A nanobody against acylphosphatase

Our starting design is a nanobody of 125 residues, modelled against a patch of strand, helix and loop on the acylphosphatase of Caldivirga maquilingensis. Every structure here is predicted, and every outcome comes from comparing computed interfaces, with nothing measured.

Target: MGSGVRVRVIVKGIVQGVGFRSFIRRHATALGLTGYVRNLPDGESVEIVVSGPEDRVNELIKLAKRGPPAAVVDSVEVEPYEGVEDFTGFSVRYD

Starting design: EVQLVESGGGVVQPGGSLRLSCAASGFTISSYNMYWYRQAAGIERELIARILRDGSTKYVDSVKGRFTISRDNSENTMYLQMNSLRAEDTGLYYCAKFEQREASSTKGKYFISYWGQGTLVTVSS

Predicted structure:
Amino acid sequence: MGSGVRVRVIVKGIVQGVGFRSFIRRHATALGLTGYVRNLPDGESVEIVVSGPEDRVNELIKLAKRGPPAAVVDSVEVEPYEGVEDFTGFSVRYD
Amino acid sequence: EVQLVESGGGVVQPGGSLRLSCAASGFTISSYNMYWYRQAAGIERELIARILRDGSTKYVDSVKGRFTISRDNSENTMYLQMNSLRAEDTGLYYCAKFEQREASSTKGKYFISYWGQGTLVTVSS
């Protein structure tokens, strides 16, 4: 039955408009993780909500801290996801 | 070593009450956000309540007004007072603690979860 963790990750920096969301979706999908990634309205943050095995979630967090070549990641904050939404895949969201 | 031990579960009739305890060791509970989860048979664990370091609390809608989370810092113990219990509250109840660590240069930041073994609550007539 269901296992693993559900986390919310906030990545700050030059992370919008640099291919960050596509980078995250590609890696999350390859890791078998579910959830979403979206730009936040502040222009400088990306939100990742991700569900799956803790070790694979942590692999995605490591990748997010590095980011794609054009990104400059200033900080990464991780907390448990407190929402109720279930996810069937990993998607990019546009708002 | 971080340990969490839940207790206080049992069999209760609908409308009854139980108080669960989460005894913590290896850390000071007031220094961390603390969480209660439950797991009904055949579904994933769900977050039901939390208490932040500053003492503020939040509940999911299904338990608001019926459940109260609290802590006793002198006993290093968190509680969940469950009133007006319903059949759908049946499940295994876990307390949890999370932390974010800076790993060595090869790993970056990562998320660690700590769970107790759970305490069973059965609501049946």

Numbering is sequential along each chain and follows no antibody scheme. The binder's CDR3 loop makes most of the contacts. Its F111 lies against the target's strands, Q100 and K109 bond to the stretch from target V76 to V78, and F98 rests on target P80. On the helix, binder E102 pairs with target K65, binder Y110 touches target N58, and binder S113 bonds to target E54. Outside CDR3, binder Y35 meets target P80, while binder L47 and R50 meet target E82.

Q: Y35→D in the binder: good idea or bad idea for binding?

A: Bad idea; predicted binding drops sharply. This CDR1 tyrosine rests against target P80, and with aspartate the binder has no reliable placement. An aromatic ring suits the nonpolar ring of proline, whereas a short, charged side chain probably covers it poorly.

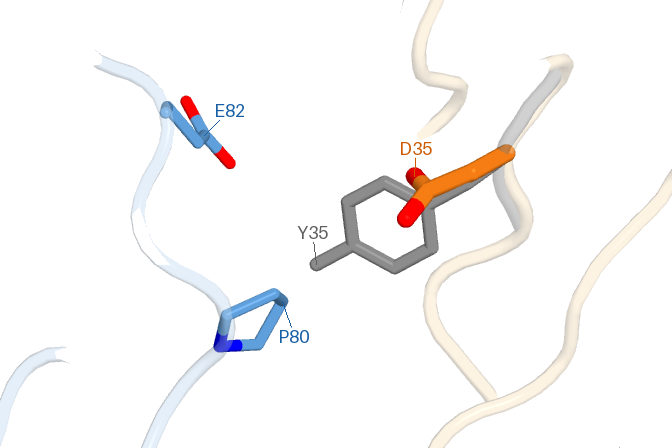
Binder Y35→D near target P80 and E82, overlaid on the earlier pose, with the old side chain gray, the new one orange and target residues blue. Each close-up shows one of several predicted models, with close polar atoms joined by dashes; the discussion ignores those that don't recur across predictions.

Q: In which direction does K107→Y shift affinity for the target?

A: Downward; affinity is expected to drop. Binder K107, in CDR3, only grazes K62 on the target's helix, yet the tyrosine design cannot be placed with confidence. So faint a contact does not explain the loss.

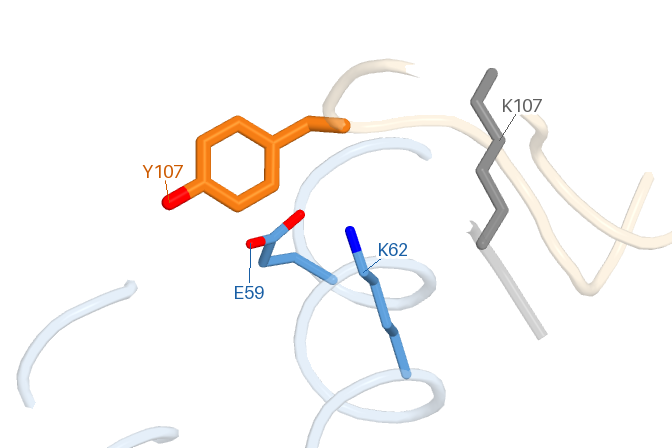
Binder K107→Y, overlaid on the earlier pose, near target E59 and K62.

Q: Does R50→S reduce binding to the target?

A: Yes, it reduces predicted binding. Binder R50, in CDR2, lies along target E82 and forms a salt bridge with it. Serine has neither the reach nor the positive charge, which may be why the pose becomes uncertain.

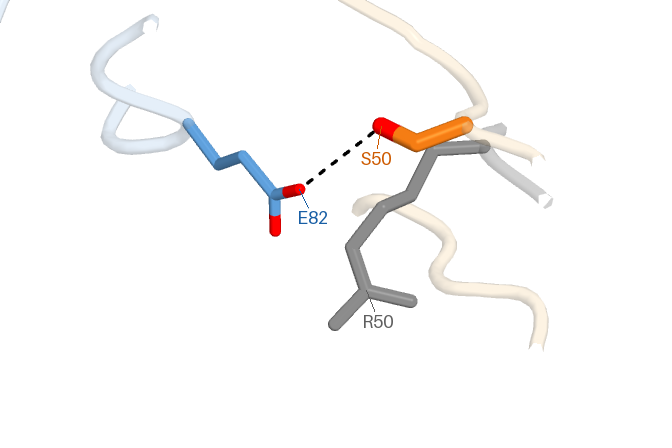
Binder R50→S beside target E82.

Q: Does K107→Y/F111→I make the binder–target association less stable?

A: Yes, the modelled association becomes far less stable. Binder K107 just brushes target K62, but F111 nestles among target V5, V7, V78, E79 and P80, and its backbone hydrogen-bonds to target N58. No dependable pose remains. Since K107→Y alone costs less, isoleucine probably adds damage: it is hydrophobic, but lacks the broad, flat ring.

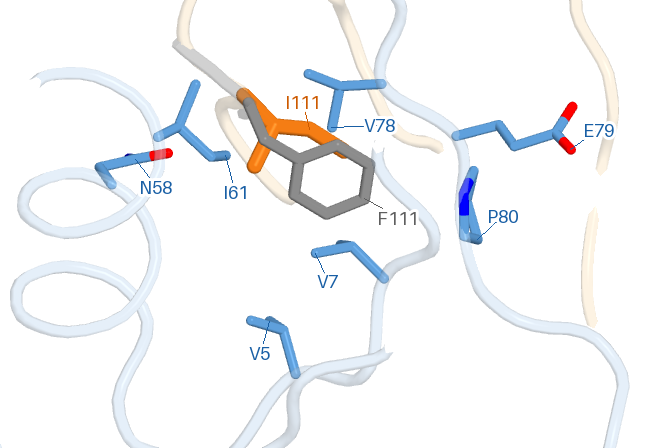
Binder F111→I among target V5, V7, V78 and P80.

Q: Is Y35→F/F111→S a good or a bad idea for binding?

A: A bad one; computed binding falls steeply. Binder position 35 keeps a ring of the kind that met target P80, while position 111 loses the ring that covered the target's valines, and the pose is left in doubt. Serine is the likelier culprit chemically, but neither mutation is tested alone.

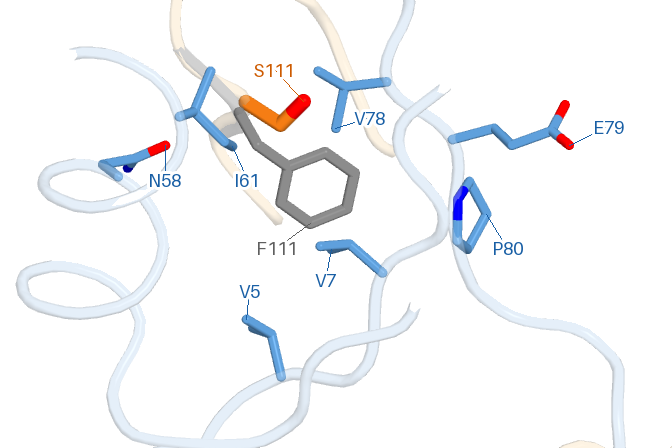
Binder F111→S, overlaid on the earlier pose, near target V5, V7, V78 and P80.

Q: Which way does F111→W move affinity?

A: Downward, and a long way, in the prediction. Tryptophan keeps the binder aromatic opposite target V5, V7 and V78, yet gives no convincing complex. Its double ring may be too large for the space, suggesting that shape matters here as well as hydrophobicity.

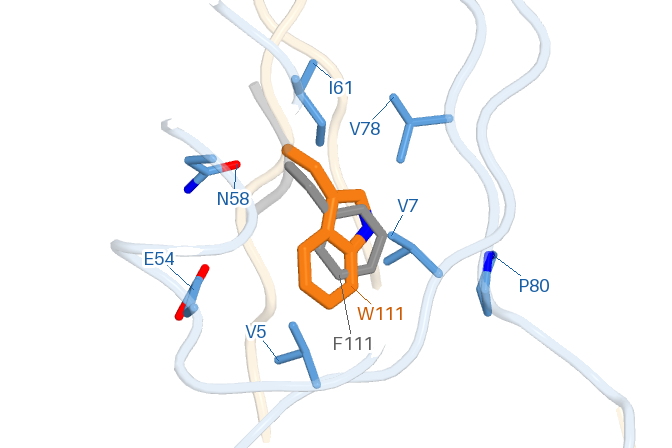
Binder F111→W among target V5, V7, I61 and V78.

Q: Does R50→N weaken binding?

A: Yes, predicted binding is much weaker. Asparagine can form hydrogen bonds, but it is short and neutral and cannot replace the salt bridge to target E82. With no trustworthy pose, the contacts cannot tell us why it fares worse than serine.

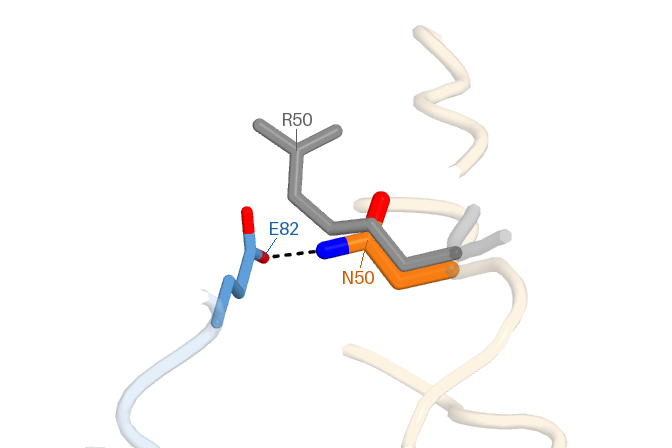
Binder R50→N next to target E82.

Q: Does F111→E destabilize the complex?

A: Yes, the computed complex is far less stable. The binder now offers a carboxylate where its ring met target V5, V7 and V78, and it finds no clear seat. Burying a charge among valines is probably costly, and nearby target E79 may repel it too.

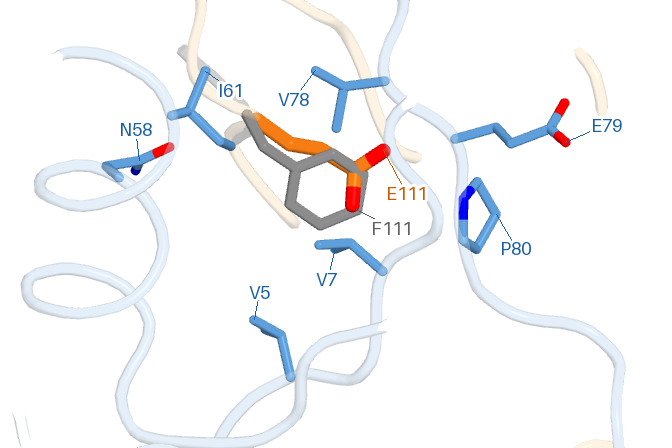
Binder F111→E, overlaid on the earlier pose, near target V5, V7, V78 and E79.

Q: How about R50→S/Q100→L: good idea or bad?

A: Bad; expected binding drops greatly. Besides the arginine that pairs with target E82, the binder gives up a CDR3 glutamine that hydrogen-bonds to target E77 and the backbone of V78, while also leaning on V78. The placement becomes unreliable. The pair does worse than R50→S alone, plausibly because leucine's side chain cannot make those hydrogen bonds.

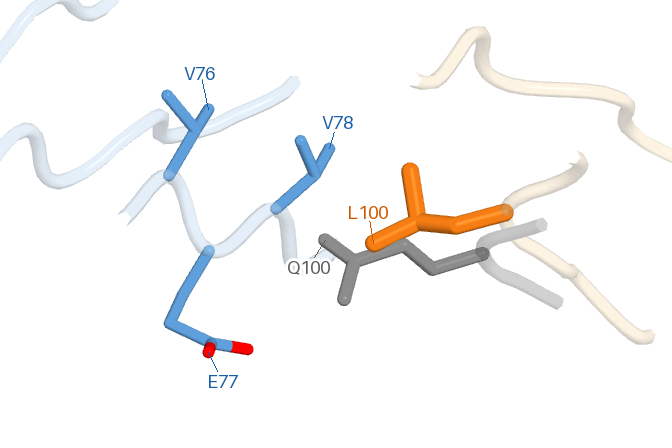
Binder Q100→L alongside target V76, E77 and V78.

Q: Where do you expect K109→R to take affinity?

A: Down; modelled affinity drops. Binder K109 forms a salt bridge with target E77 and a hydrogen bond to the backbone of target V76. Arginine keeps the charge, yet the pose is no longer secure. Charge alone seems insufficient, and the broader tip may fit poorly.

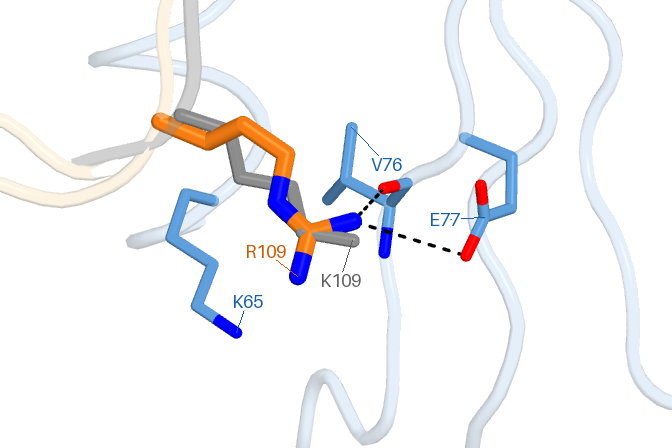
Binder K109→R near target K65, V76 and E77.

Q: Does R50→M reduce binding?

A: Yes, by a large margin in the prediction. Methionine keeps much of arginine's length but has no charge to offer target E82, and no firm pose emerges. Serine, asparagine and methionine all lose ground here, which points to the salt bridge as the useful feature.

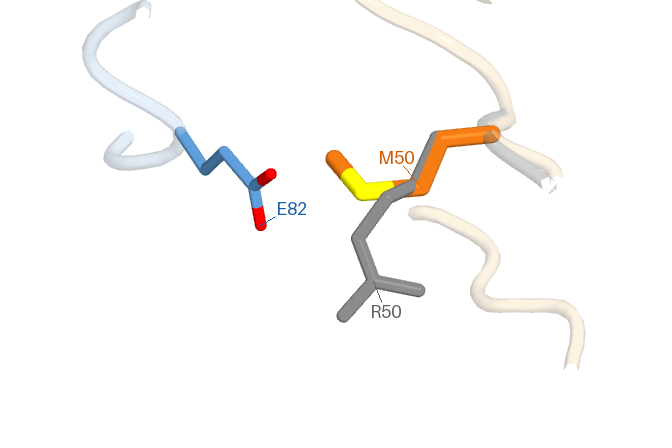
Binder R50→M, overlaid on the earlier pose, beside target E82.

Q: Does L52→K make the association less stable?

A: No, the predicted association becomes more stable. Neither leucine nor lysine at this CDR2 position keeps a consistent contact with the target, so the contacts do not explain the gain. This design replaces the start as the best design so far, and L52→K is carried forward.

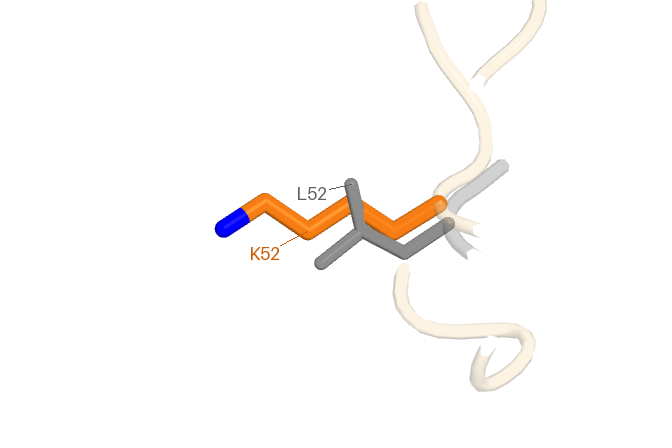
Binder L52→K, with no target residue close enough to be drawn.

Q: With K52 now in the binder, is Y35→D a good idea or a bad one?

A: Bad; computed binding falls far below that of the best design so far. Binder Y35 still sits on target P80, and aspartate again leaves the placement unresolved. The gain at position 52 apparently cannot make up for losing that packing.

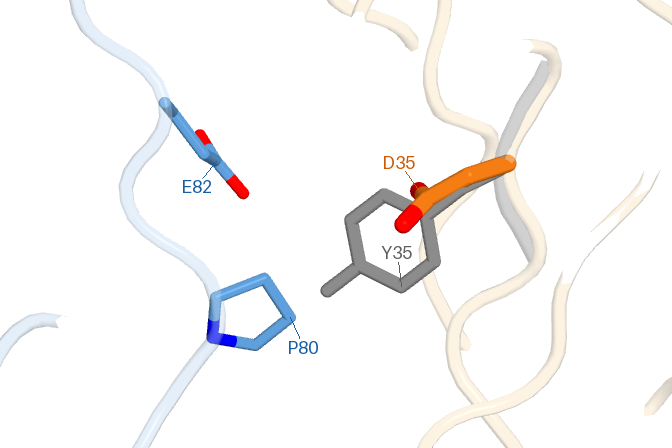
Binder Y35→D, overlaid on the earlier pose, with target P80 and E82.

Q: In which direction does S113→K shift affinity?

A: Steeply downward, by prediction. Binder S113, in CDR3, hydrogen-bonds to target E54. You might expect lysine to make a salt bridge there, but no credible pose appears. Perhaps the long chain cannot bring its charge to the glutamate and sits badly beside nonpolar target V5.

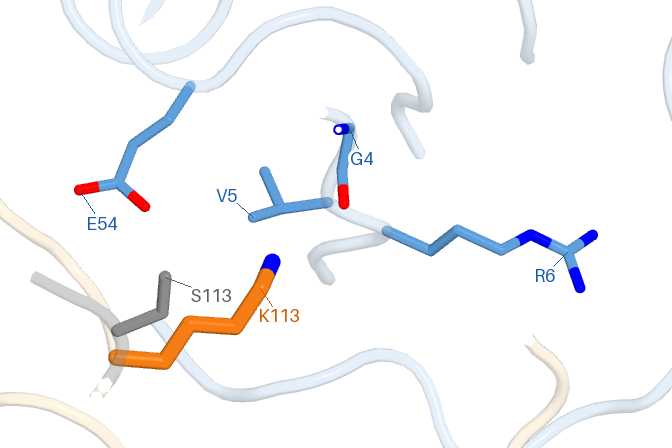
Binder S113→K, overlaid on the earlier pose, near target V5, R6 and E54.

Q: Does A103→D/K109→V reduce binding to the target?

A: No, it increases predicted binding. In the design carrying only L52→K, binder K109 merely skims target I61, V76 and E77, whereas valine settles against target I61, K65 and V76. Binder position 103, also in CDR3, has no lasting contact before or after. Nearby, binder Q100 trades its hydrogen bond to target E77 for one to the backbone of V76, and the backbone of binder K107 gains one to target K65.

A compact nonpolar side chain plausibly suits this spot between helix and strand, though neither mutation is isolated and so neither can claim the credit. Both join L52→K in the best design so far.

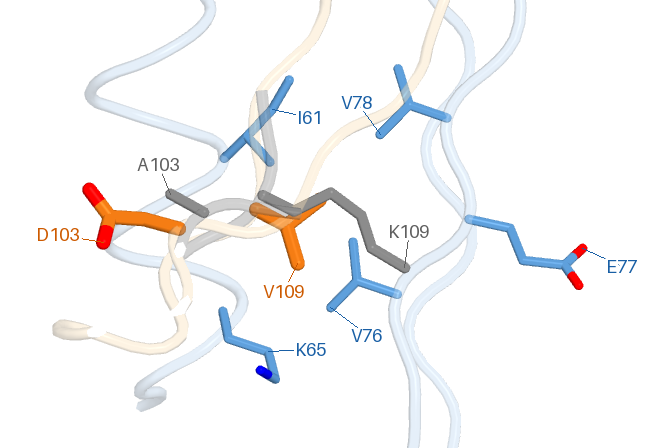
Binder A103→D/K109→V, with target I61, K65, V76, E77 and V78.

Q: Does S113→Y make the complex less stable?

A: No, the modelled complex becomes more stable. The binder gives up serine's side-chain and backbone hydrogen bonds to target E54, and tyrosine lies against target V5 and P80 instead. Binder K58 now touches target E82, and binder F98 reaches target V78 and E79, while binder F111 lets go of target E79 and P80.

The ring probably covers nonpolar surface that serine is too small for and lysine too highly charged for. S113→Y is kept in the best design so far.

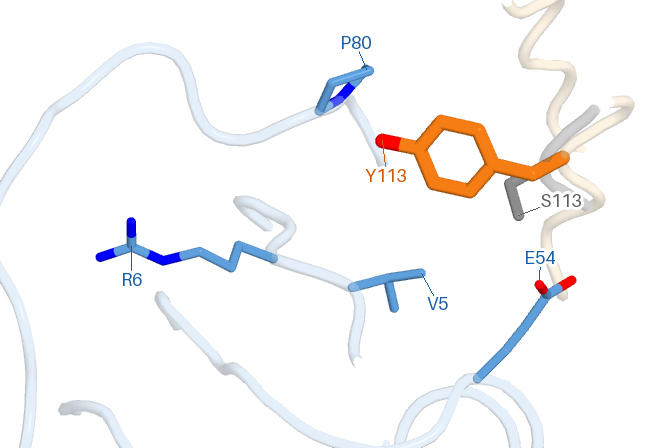
Binder S113→Y near target V5, R6, E54 and P80.

Q: V109→D: good idea or bad idea for binding?

A: Bad idea; predicted binding drops. The binder's aspartate gains a salt bridge to target K65, but valine's packing against target I61, K65 and V76 is lost. The ion pair seems not to repay that loss, in keeping with the poor showing of charged arginine here.

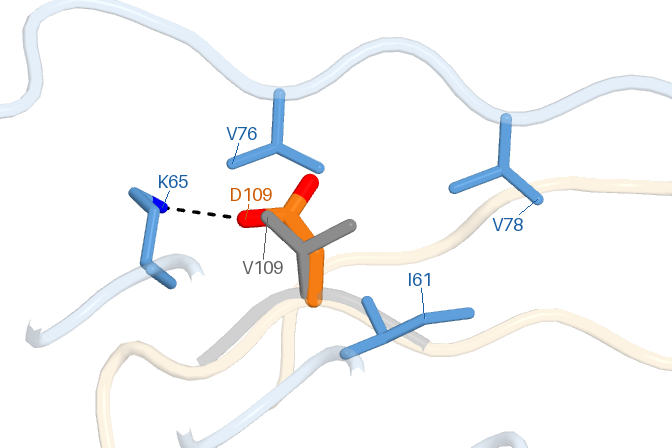
Binder V109→D near target I61, K65, V76 and V78.

The best design overall carries L52→K/A103→D/K109→V/S113→Y. Its predicted binding is far better than that of the start, and its interface is modelled with confidence.

Final design: EVQLVESGGGVVQPGGSLRLSCAASGFTISSYNMYWYRQAAGIERELIARIKRDGSTKYVDSVKGRFTISRDNSENTMYLQMNSLRAEDTGLYYCAKFEQREDSSTKGVYFIYYWGQGTLVTVSS

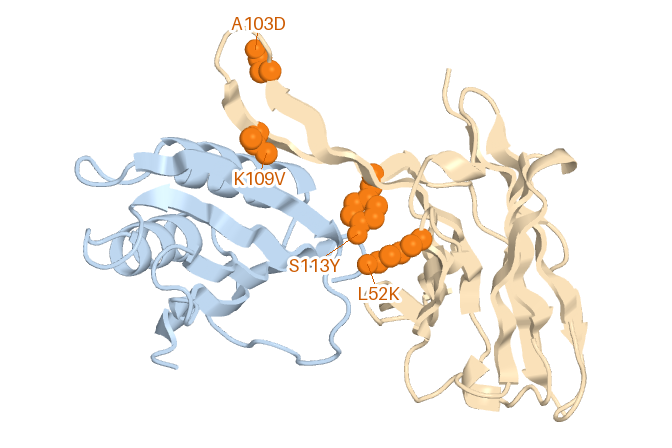
The whole final complex, with the target pale blue, the binder pale orange and the side chains that differ from the start as orange spheres.

So what does this target want from a binder? The predictions favor well-fitted nonpolar packing across its strands and the adjoining helix. Binder F111 is central, ending up against target V5, V7, E54, V57, N58, I61 and V78. Aromatic rings at binder positions 35, 98 and 113 gather around target P80, and a compact valine at 109 meets target I61, K65 and V76.

Around that core, they favor specific polar partners: arginine at binder position 50 for target E82, and glutamine at 100 for the backbone of target V76 and V78. The final model also pairs binder K58 with target E82 and binder E102 with target K65, though neither position is varied. Lysine at binder position 52 is favored without a contact to explain it.

The predictions argue against resizing the ring at binder position 111, removing the charge at 50, placing tyrosine at 107, or introducing aspartate at 35, glutamate at 111, lysine at 113, or arginine or aspartate at 109. Where this target offers nonpolar surface, they favor covering it with a side chain that fits, even when a charged partner lies close by.